Fitting a nanobody to a GCN5-related N-acetyltransferase

A tryptophan on a beta strand was the most distinctive residue of the binding site on this target, a GCN5-related N-acetyltransferase from Bacillota. The site also took in neighboring strands, loops and a helix bearing both hydrophobic and charged side chains. The binder was a nanobody of 117 residues. All structures and effects on binding described here came from computational prediction, and none was measured in a laboratory.

Target sequence: MKNSRYPTRQTAEAGVQEDCLYVAEWKGKIIGSIILRHKPETAYLPVKWTMDLDYEKVRVIYTFAVHPDYSGQGIGRQLLEFAIGIGRQTKMKALRLDADNLPAIRLYEKCGFQYIETVDLGLGEYNLPWFTLYEKIL

Starting nanobody: QVQLQESGGGLVEAGGSLRLSCLGSGLTSSLLRMGWFRQAPGKEREFVASILLYKGYTNYADSVKGRFTISRDNAKNTVYLQMSSLKPEDTAVYYCAGKRNGGGNVWGQGTQVTVSS

Structure prediction before any mutation:
């Protein structure tokens, strides 16, 4: 697998850019993606994370996807390890995210993310605390 | 599909204890988490407790921490809410809820808990 970076059109502003899209590419085809941002969902703010940090020192993972035809080949892990590397290179103190499925949760835990809590975001039709929050200290 | 049925509600004196049960039937292996919500008369439904079925991680509303314990019995497809040190303000209909892995939610029919002073 080639470690490709395919930034959004916004990455021309990458020095202080809040949003960054990274992609995994294989033989010219995008087979996975991940987005890192500083700005969290509002429900992240009152959460008692393991460290009290300004979000300028935090990257939040918003979108993490592997093309279905390439699942089970370690691409998800490679994207997540890449994101961890970006966090360290940019001197972030933590990565934070929410998860809604078991394969993703298993992967996050294998990569050293810790369960923090489940929160109610007050969004959507169900008003349930279904964001399962994870954090990795860098 | 998944169906959820609560039991164990009833009348109890303040300071007392009660255990609610939520029995899951059908495709329960599709559930990522289960939890309890409650709704008092004239109030909005509120979160009480949840458990992530994968490793049993729990989360509680501040108003019930230290008094309520959520737990599960994998063999029986059942989640419990052990309520202790009950107060009149705990009076509500208690709903079991489940979140499908990567999907939407299911709700039970509710069970009444009444705490008398």
């Amino acid at each position: 697998m080639k470690n490709s970076r395919y930034p959004t059109r916004q990455t021309a502003e990458a020095g202080v850019q809040e949003d960054c899209l990274y992609v995994a590419e294989w033989k010219g085809k995008i087979i996975g993606s991940i987005i890192l941002r500083h700005k969290p969902e509002t429900a992240y703010l009152p959460v008692k994370w393991t460290m009290d940090l300004d979000y300028e020192k935090v990257r939040v993972i918003y979108t993490f996807a592997v093309h279905p035809d390439y699942s089970g080949q370690g691409i998800g892990r490679q994207l997540l390890e890449f994101a961890i590397g970006i966090g360290r290179q940019t001197k972030m103190k933590a990565l934070r995210l929410d998860a809604d499925n078991l394969p993703a949760i298993r992967l996050y835990e294998k990569c050293g993310f810790q369960y923090i809590e489940t929160v109610d975001l007050g969004l959507g039709e169900y008003n349930l605390p279904w964001f399962t929050l994870y954090e990795k200290i860098l | 599909q998944v169906q959820l049925q609560e039991s164990g509600g009833g009348l109890v004196e303040a300071g007392g204890s009660l255990r609610l049960s939520c029995l899951g039937s059908g495709l329960t292996s599709s559930l990522l988490r289960m939890g309890w919500f409650r709704q008092a008369p004239g109030k909005e439904r509120e979160f009480v407790a949840s458990i992530l079925l994968y490793k049993g991680y729990t989360n509680y509303a501040d108003s019930v921490k230290g008094r309520f314990t959520i737990s599960r019995d994998n063999a029986k497809n059942t989640v419990y809410l052990q309520m202790s040190s009950l107060k009149p303000e705990d009076t509500a209909v208690y709903y079991c809820a489940g979140k499908r892995n990567g999907g939407g939610n299911v709700w039970g029919q509710g069970t009444q808990v009444t705490v008398s002073s």

Residues were numbered sequentially along each chain, without an antibody numbering scheme. At the start, the target's tryptophan, W130, was surrounded by binder residues R33 of CDR1, F37 of the framework, and A97, K99 and N105 of CDR3. Binder L32 and Y54 lay against L102 and I105 of the target helix. A script made each variant from the parent sequence, meaning the best design up to that point.

The modeled complex suggested that S50R greatly loosened binding relative to the starting sequence. The CDR2 serine had only grazed target T118, and with arginine the nanobody could not be placed reliably. A long, positively charged side chain was probably hard to accommodate there, and the replacement was dropped.

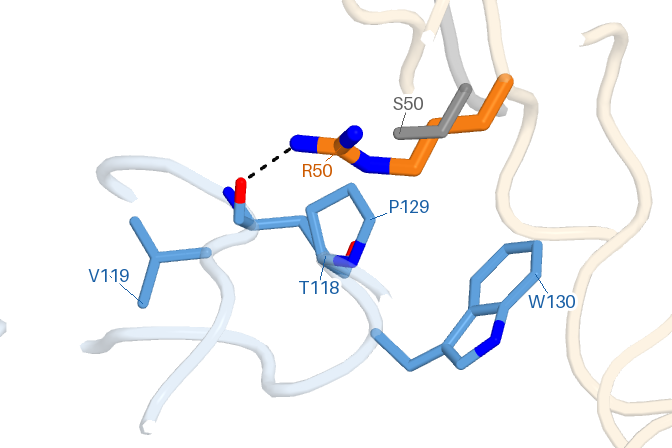
S50R, with the old side chain in gray, the new one in orange, and target residues T118, V119, P129 and W130 in blue. In every panel, a dashed line is a polar contact in that particular model; the description keeps to bonds found in a majority of the models.

With N101Y, the binder was predicted to bind far less avidly than the parent sequence. This CDR3 asparagine had rested on the target's own N101 and formed a hydrogen bond to the backbone of target L102. Tyrosine gave no dependable binding arrangement, perhaps because its large ring could not reproduce the close approach of a small amide. Asparagine stayed.

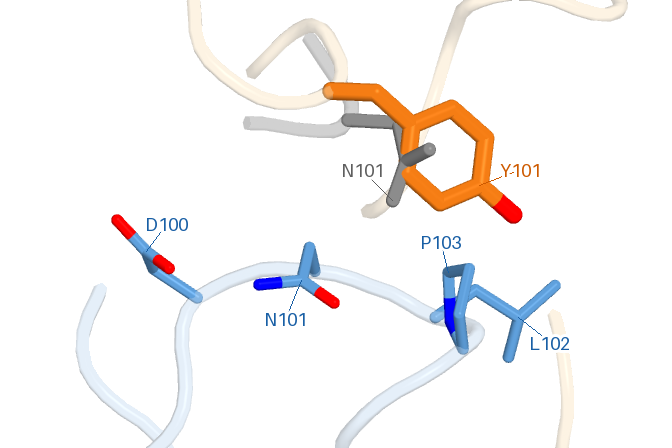
Binder replacement N101Y beside target D100, N101, L102 and P103.

For N105M, predicted binding improved over the parent sequence. The CDR3 asparagine had touched target W130 and formed a hydrogen bond with it. Methionine gave up that bond but lay against both W130 and target L128, while binder R33 lost its hydrogen bond to target T132. A flexible, nonpolar side chain apparently suited this hydrophobic patch well enough to outweigh the losses. N105M was carried forward.

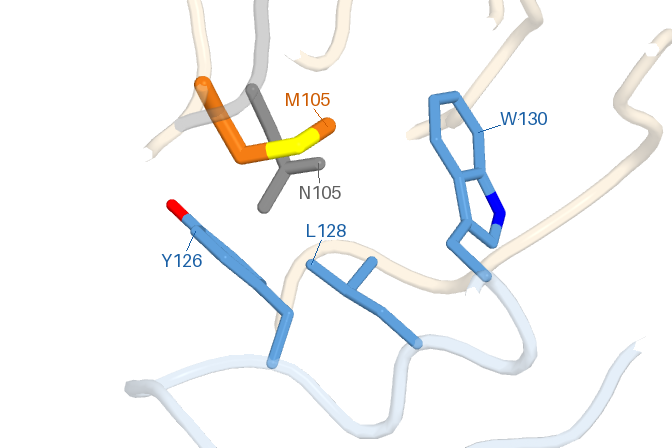
N105M with target Y126, L128 and W130.

In the model, A97V+G98D appeared to leave the binder worse at binding the target. Neither CDR3 position held a consistent target contact in this parent sequence or in the variant. Elsewhere, binder L32 left target D100 and I105, and binder G102 lost its backbone hydrogen bond to D100. Binder R33 regained its bond to target T132 and binder L52 reached I105, but these gains seemingly did not compensate. The pair may have acted by reshaping the loop, and it was discarded.

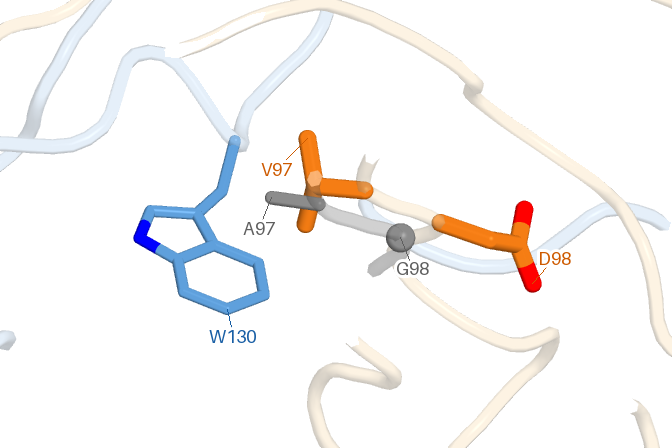
A97V+G98D with target W130.

The predicted interaction between the target and the G35L+Y57L variant suffered severely. G35 in CDR1 had been at the very edge of contact with target W130, and Y57 in CDR2 had leaned on target Y115. No convincing complex emerged for the variant. Crowding at position 35 and loss of the ring at position 57 were both plausible causes, but they could not be separated. Neither replacement was kept.

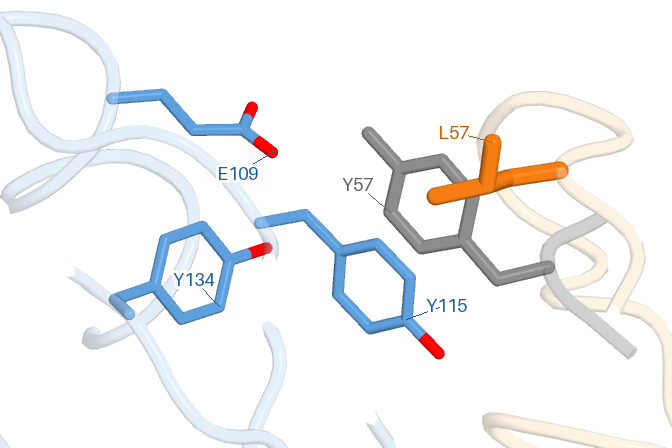
Y57L with target E109, Y115 and Y134.

Against the target, the R33V variant was predicted to perform better than the parent sequence. Valine at this CDR1 position lost arginine's hydrogen bond to target T118 but still touched T118 and W130. Binder L52 now met target Y115 and T132, and binder Y54 met target E109, while framework residues F37, F47 and W107 lost contacts with target L128, P129 and Y126, respectively. The compact side chain may have let CDR2 settle closer. R33V joined N105M in the parent sequence.

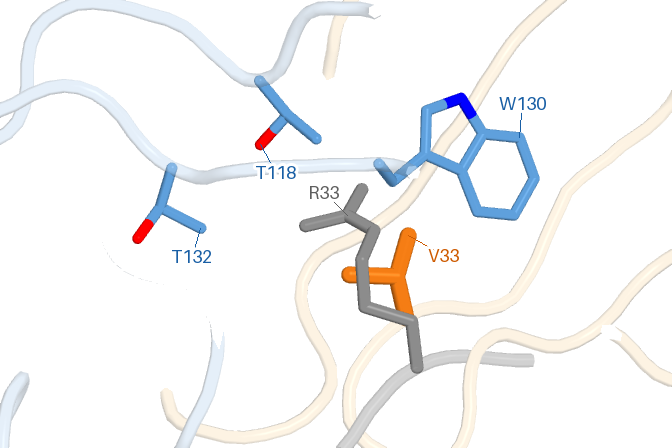
R33V with target T118, W130 and T132.

The modeled complex indicated that K99A loosened binding considerably. In the parent sequence, this CDR3 lysine formed a salt bridge with target D100 and lay along W130. With alanine, the nanobody adopted a different orientation in which position 99 touched target I105. Lysine, which was retained, probably helped to orient the binder through its charged tip and long hydrocarbon stem.

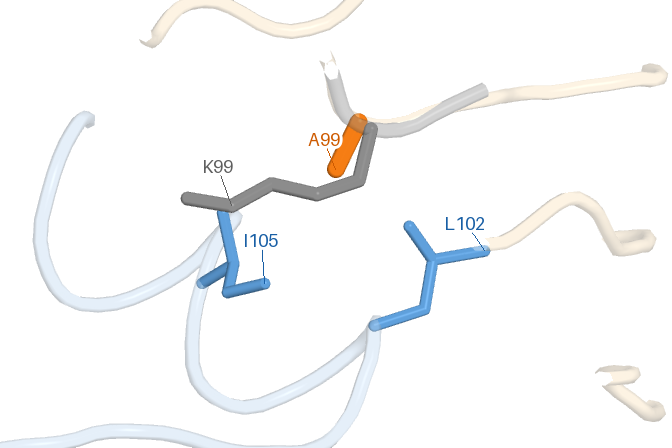
K99A with target L102 and I105, the old binder superimposed on the new pose.

With K55N, the binder was expected to bind less avidly. The CDR2 lysine had lain against target E109 and formed a salt bridge with it, whereas asparagine offered a neutral hydrogen bond. Binder Y54 also lost its packing against E109, although binder K99 gained contact with target P129. The glutamate appeared to prefer a charged partner at position 55, and lysine remained.

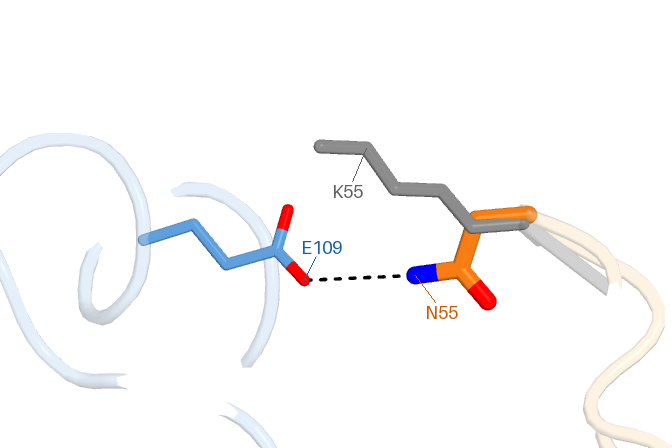
K55N with target E109.

For V33P+M105S, computed binding deteriorated sharply versus the parent sequence. Both original residues had touched target W130, with the valine also reaching T118 and the methionine P129. The variant had no trustworthy placement and was set aside. Because two neighbors of the tryptophan changed at once, this comparison alone could not apportion the loss.

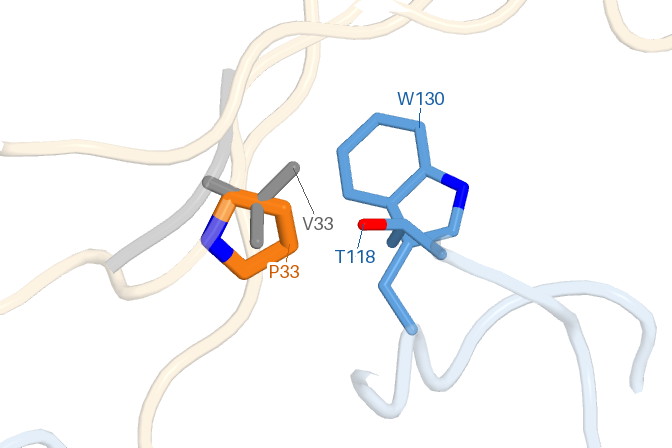
V33P with target T118 and W130, the variant superimposed on the earlier design's pose.

In the model, N59D appeared to leave the binder no better or worse at binding. The CDR2 asparagine had formed a hydrogen bond to target Y115 and touched E117 and T118. Aspartate lost those contacts and put a negative charge near E117. Such changes would ordinarily be unfavorable, so the contacts did not explain the neutral result. The parent sequence was unchanged.

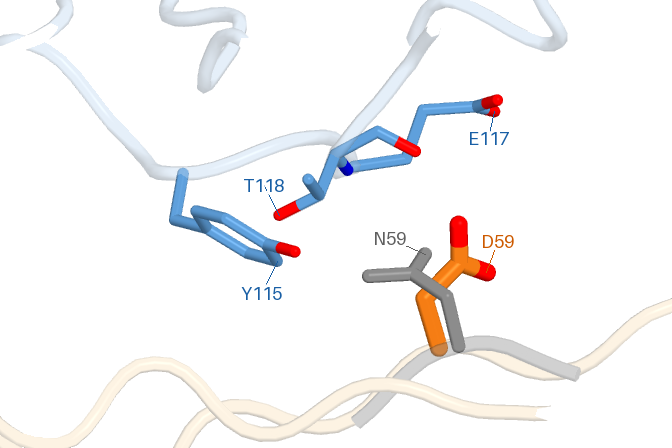
N59D with target Y115, E117 and T118.

The modeled interaction between the target and the M105S variant suffered heavily. Without methionine against target P129 and W130, no reliable complex was obtained, so this replacement alone could have accounted for the earlier result with V33P+M105S. Serine, shorter than either methionine or the original asparagine, probably covered too little of the tryptophan. Methionine was kept.

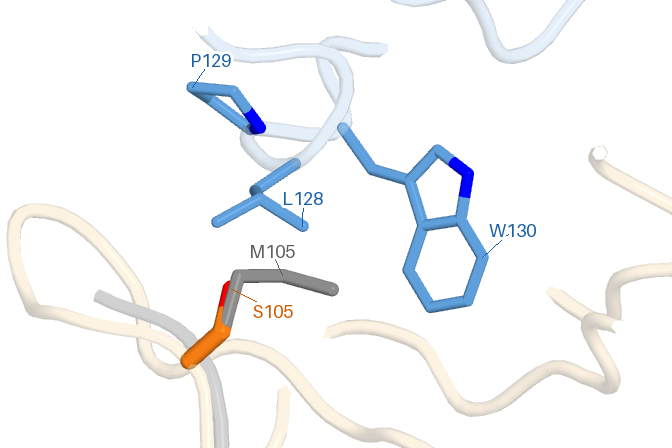
M105S with target L128, P129 and W130, the variant superimposed on the earlier design's pose.

The S50F variant performed worse than the parent sequence in the prediction. Serine by now touched target W130, and phenylalanine extended that contact to T118 and V119. However, binder F47 lost its contact with W130, and binder K65 came near the like-charged target K48. The ring may have gained its own contacts at the expense of the surrounding fit, and it was not adopted.

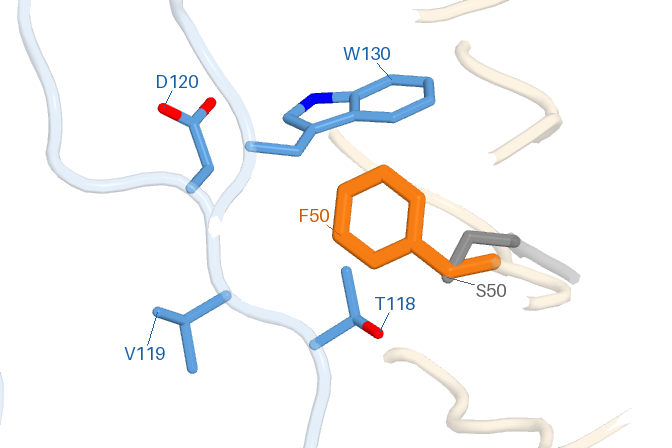
S50F with target T118, V119, D120 and W130.

The modeled complex suggested that V33P alone loosened binding, though less drastically than it had together with M105S. Proline preserved valine's contacts with target T118 and W130, but the adjacent binder L32 lost target D100, and binder K65 again approached target K48. Proline restricts the backbone and lacks an amide hydrogen, so it may have distorted CDR1. Valine stayed.

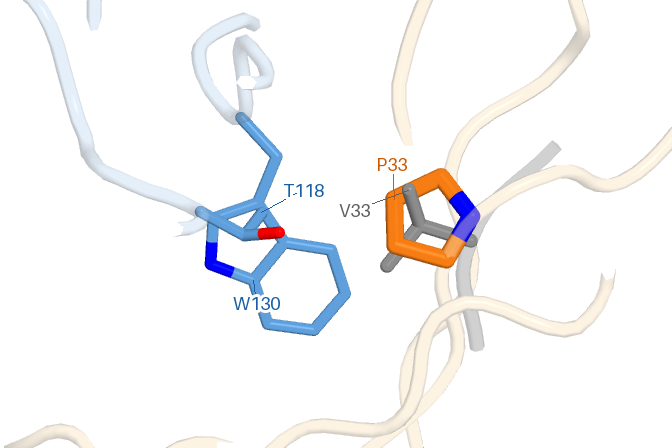
V33P with target T118 and W130.

With S50G+Y54E, the binder was predicted to bind much less avidly. Y54 in CDR2 had spread across L102, I105, R106 and E109 of the target helix, with a hydrogen bond to E109. Glutamate formed a salt bridge with R106 but kept only the packing against L102, while glycine at position 50 scarcely reached target W130. Binder L52 also lost target Y115, although binder N101 gained packing against L102. Removal of the aromatic ring was a likely cause, but the glycine could have contributed. Both replacements were dropped.

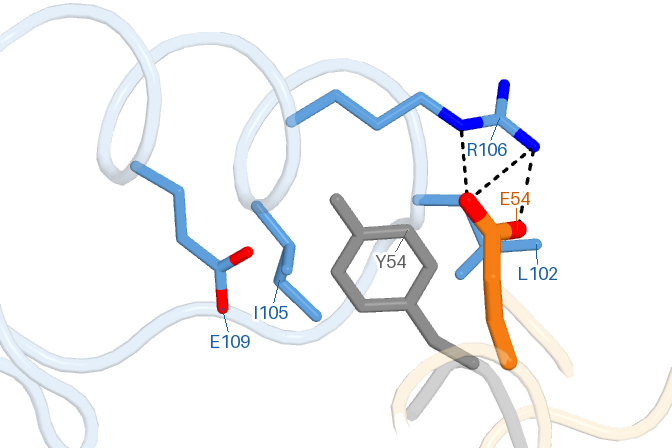
Y54E with target L102, I105, R106 and E109.

For S50D+Y57H, predicted binding improved over the parent sequence. Where serine had simply touched target W130, aspartate added a hydrogen bond to it and contact with T118. Histidine rested on target Y115 as tyrosine had. Binder K99 gained a hydrogen bond to the backbone of target P129, while binder F47, K55 and N59 lost packing against target W130, E109 and E117, respectively. A short carboxylate can accept a hydrogen bond from tryptophan's ring NH without the bulk of arginine or phenylalanine, which offered a plausible explanation, although neither replacement was tested alone. Both were carried forward.

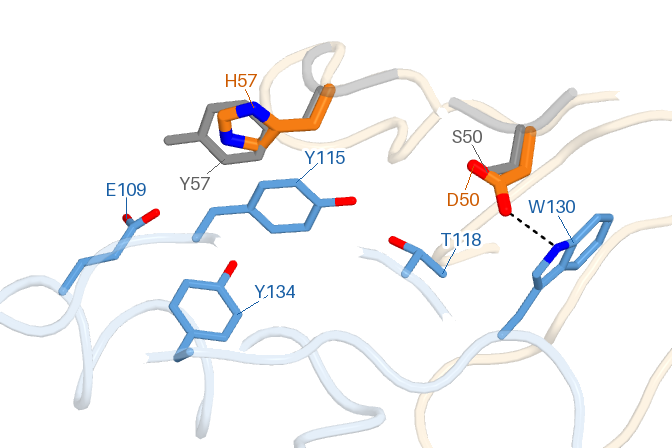
S50D+Y57H with target E109, Y115, T118, W130 and Y134.

In the model, G98K appeared to leave the binder far worse at binding. The CDR3 glycine had made only glancing contact with target W130, yet the lysine variant found no well-defined position on the target. Lost contacts hardly explained this. As with A97V+G98D, a side chain at position 98 may have disturbed the shape of the loop. Glycine was retained.

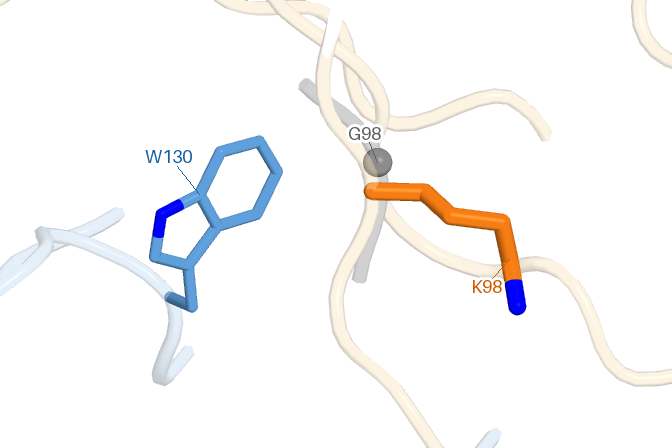
G98K with target W130.

The predicted interaction between the target and the Y54R variant suffered greatly. Arginine formed a salt bridge with target E109 but brought its positive charge close to target R106. Tyrosine's broad contact with the helix disappeared, and the nanobody shifted. Variants bearing either charge at position 54 had thus fared poorly, suggesting that a salt bridge was no substitute for the ring. Tyrosine remained.

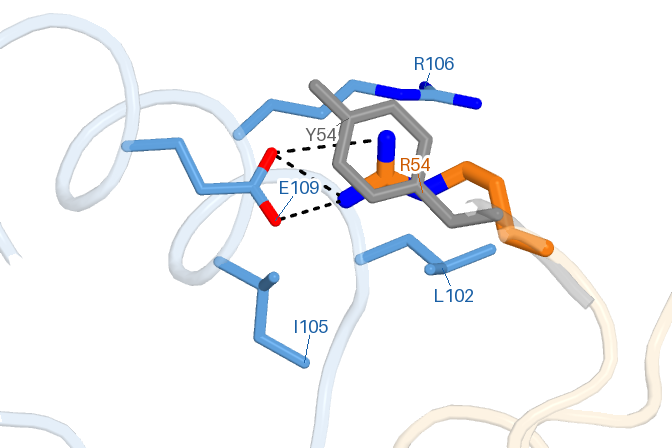
Y54R with target L102, I105, R106 and E109.

The best design overall carried R33V+S50D+Y57H+N105M. It was predicted to bind far better than the starting nanobody, and its interface was modeled with confidence.

Final nanobody: QVQLQESGGGLVEAGGSLRLSCLGSGLTSSLLVMGWFRQAPGKEREFVADILLYKGHTNYADSVKGRFTISRDNAKNTVYLQMSSLKPEDTAVYYCAGKRNGGGMVWGQGTQVTVSS

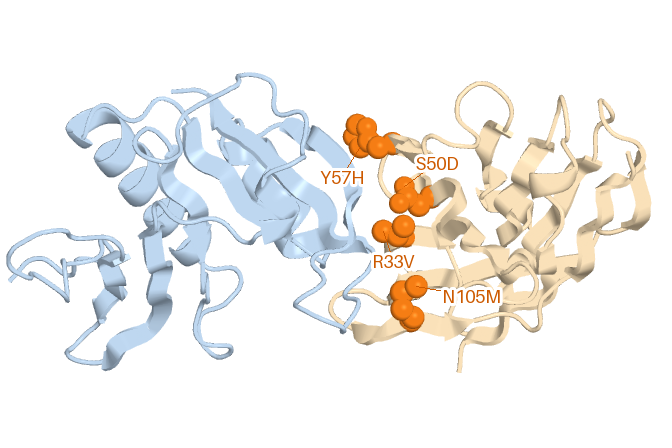
The whole final complex, with the target in pale blue, the binder in pale orange, and the side chains that differ from the start as orange spheres.

Taken together, the predictions favored a binder that enclosed target W130 without crowding it. That meant a compact hydrophobic valine at binder position 33, a longer nonpolar methionine at 105, lysine at 99, and a short side chain at 50, with aspartate faring best in the company of H57. On the target helix, they favored an uncharged aromatic ring at binder position 54 and a positive charge at 55 facing E109. The favored designs also kept a ring at 57 against target Y115 and a small amide at 101 bonded to the backbone of target L102. Binder L32, F37 and L52 supplied further hydrophobic contact, though they were never varied.

The predictions disfavored bulk at binder positions 50 and 101, proline at 33, charge at 54, very short side chains at 99 and 105, and replacement of the glycine at 98. On this surface, a new polar contact appeared most useful when the close packing against the tryptophan and the helix was preserved.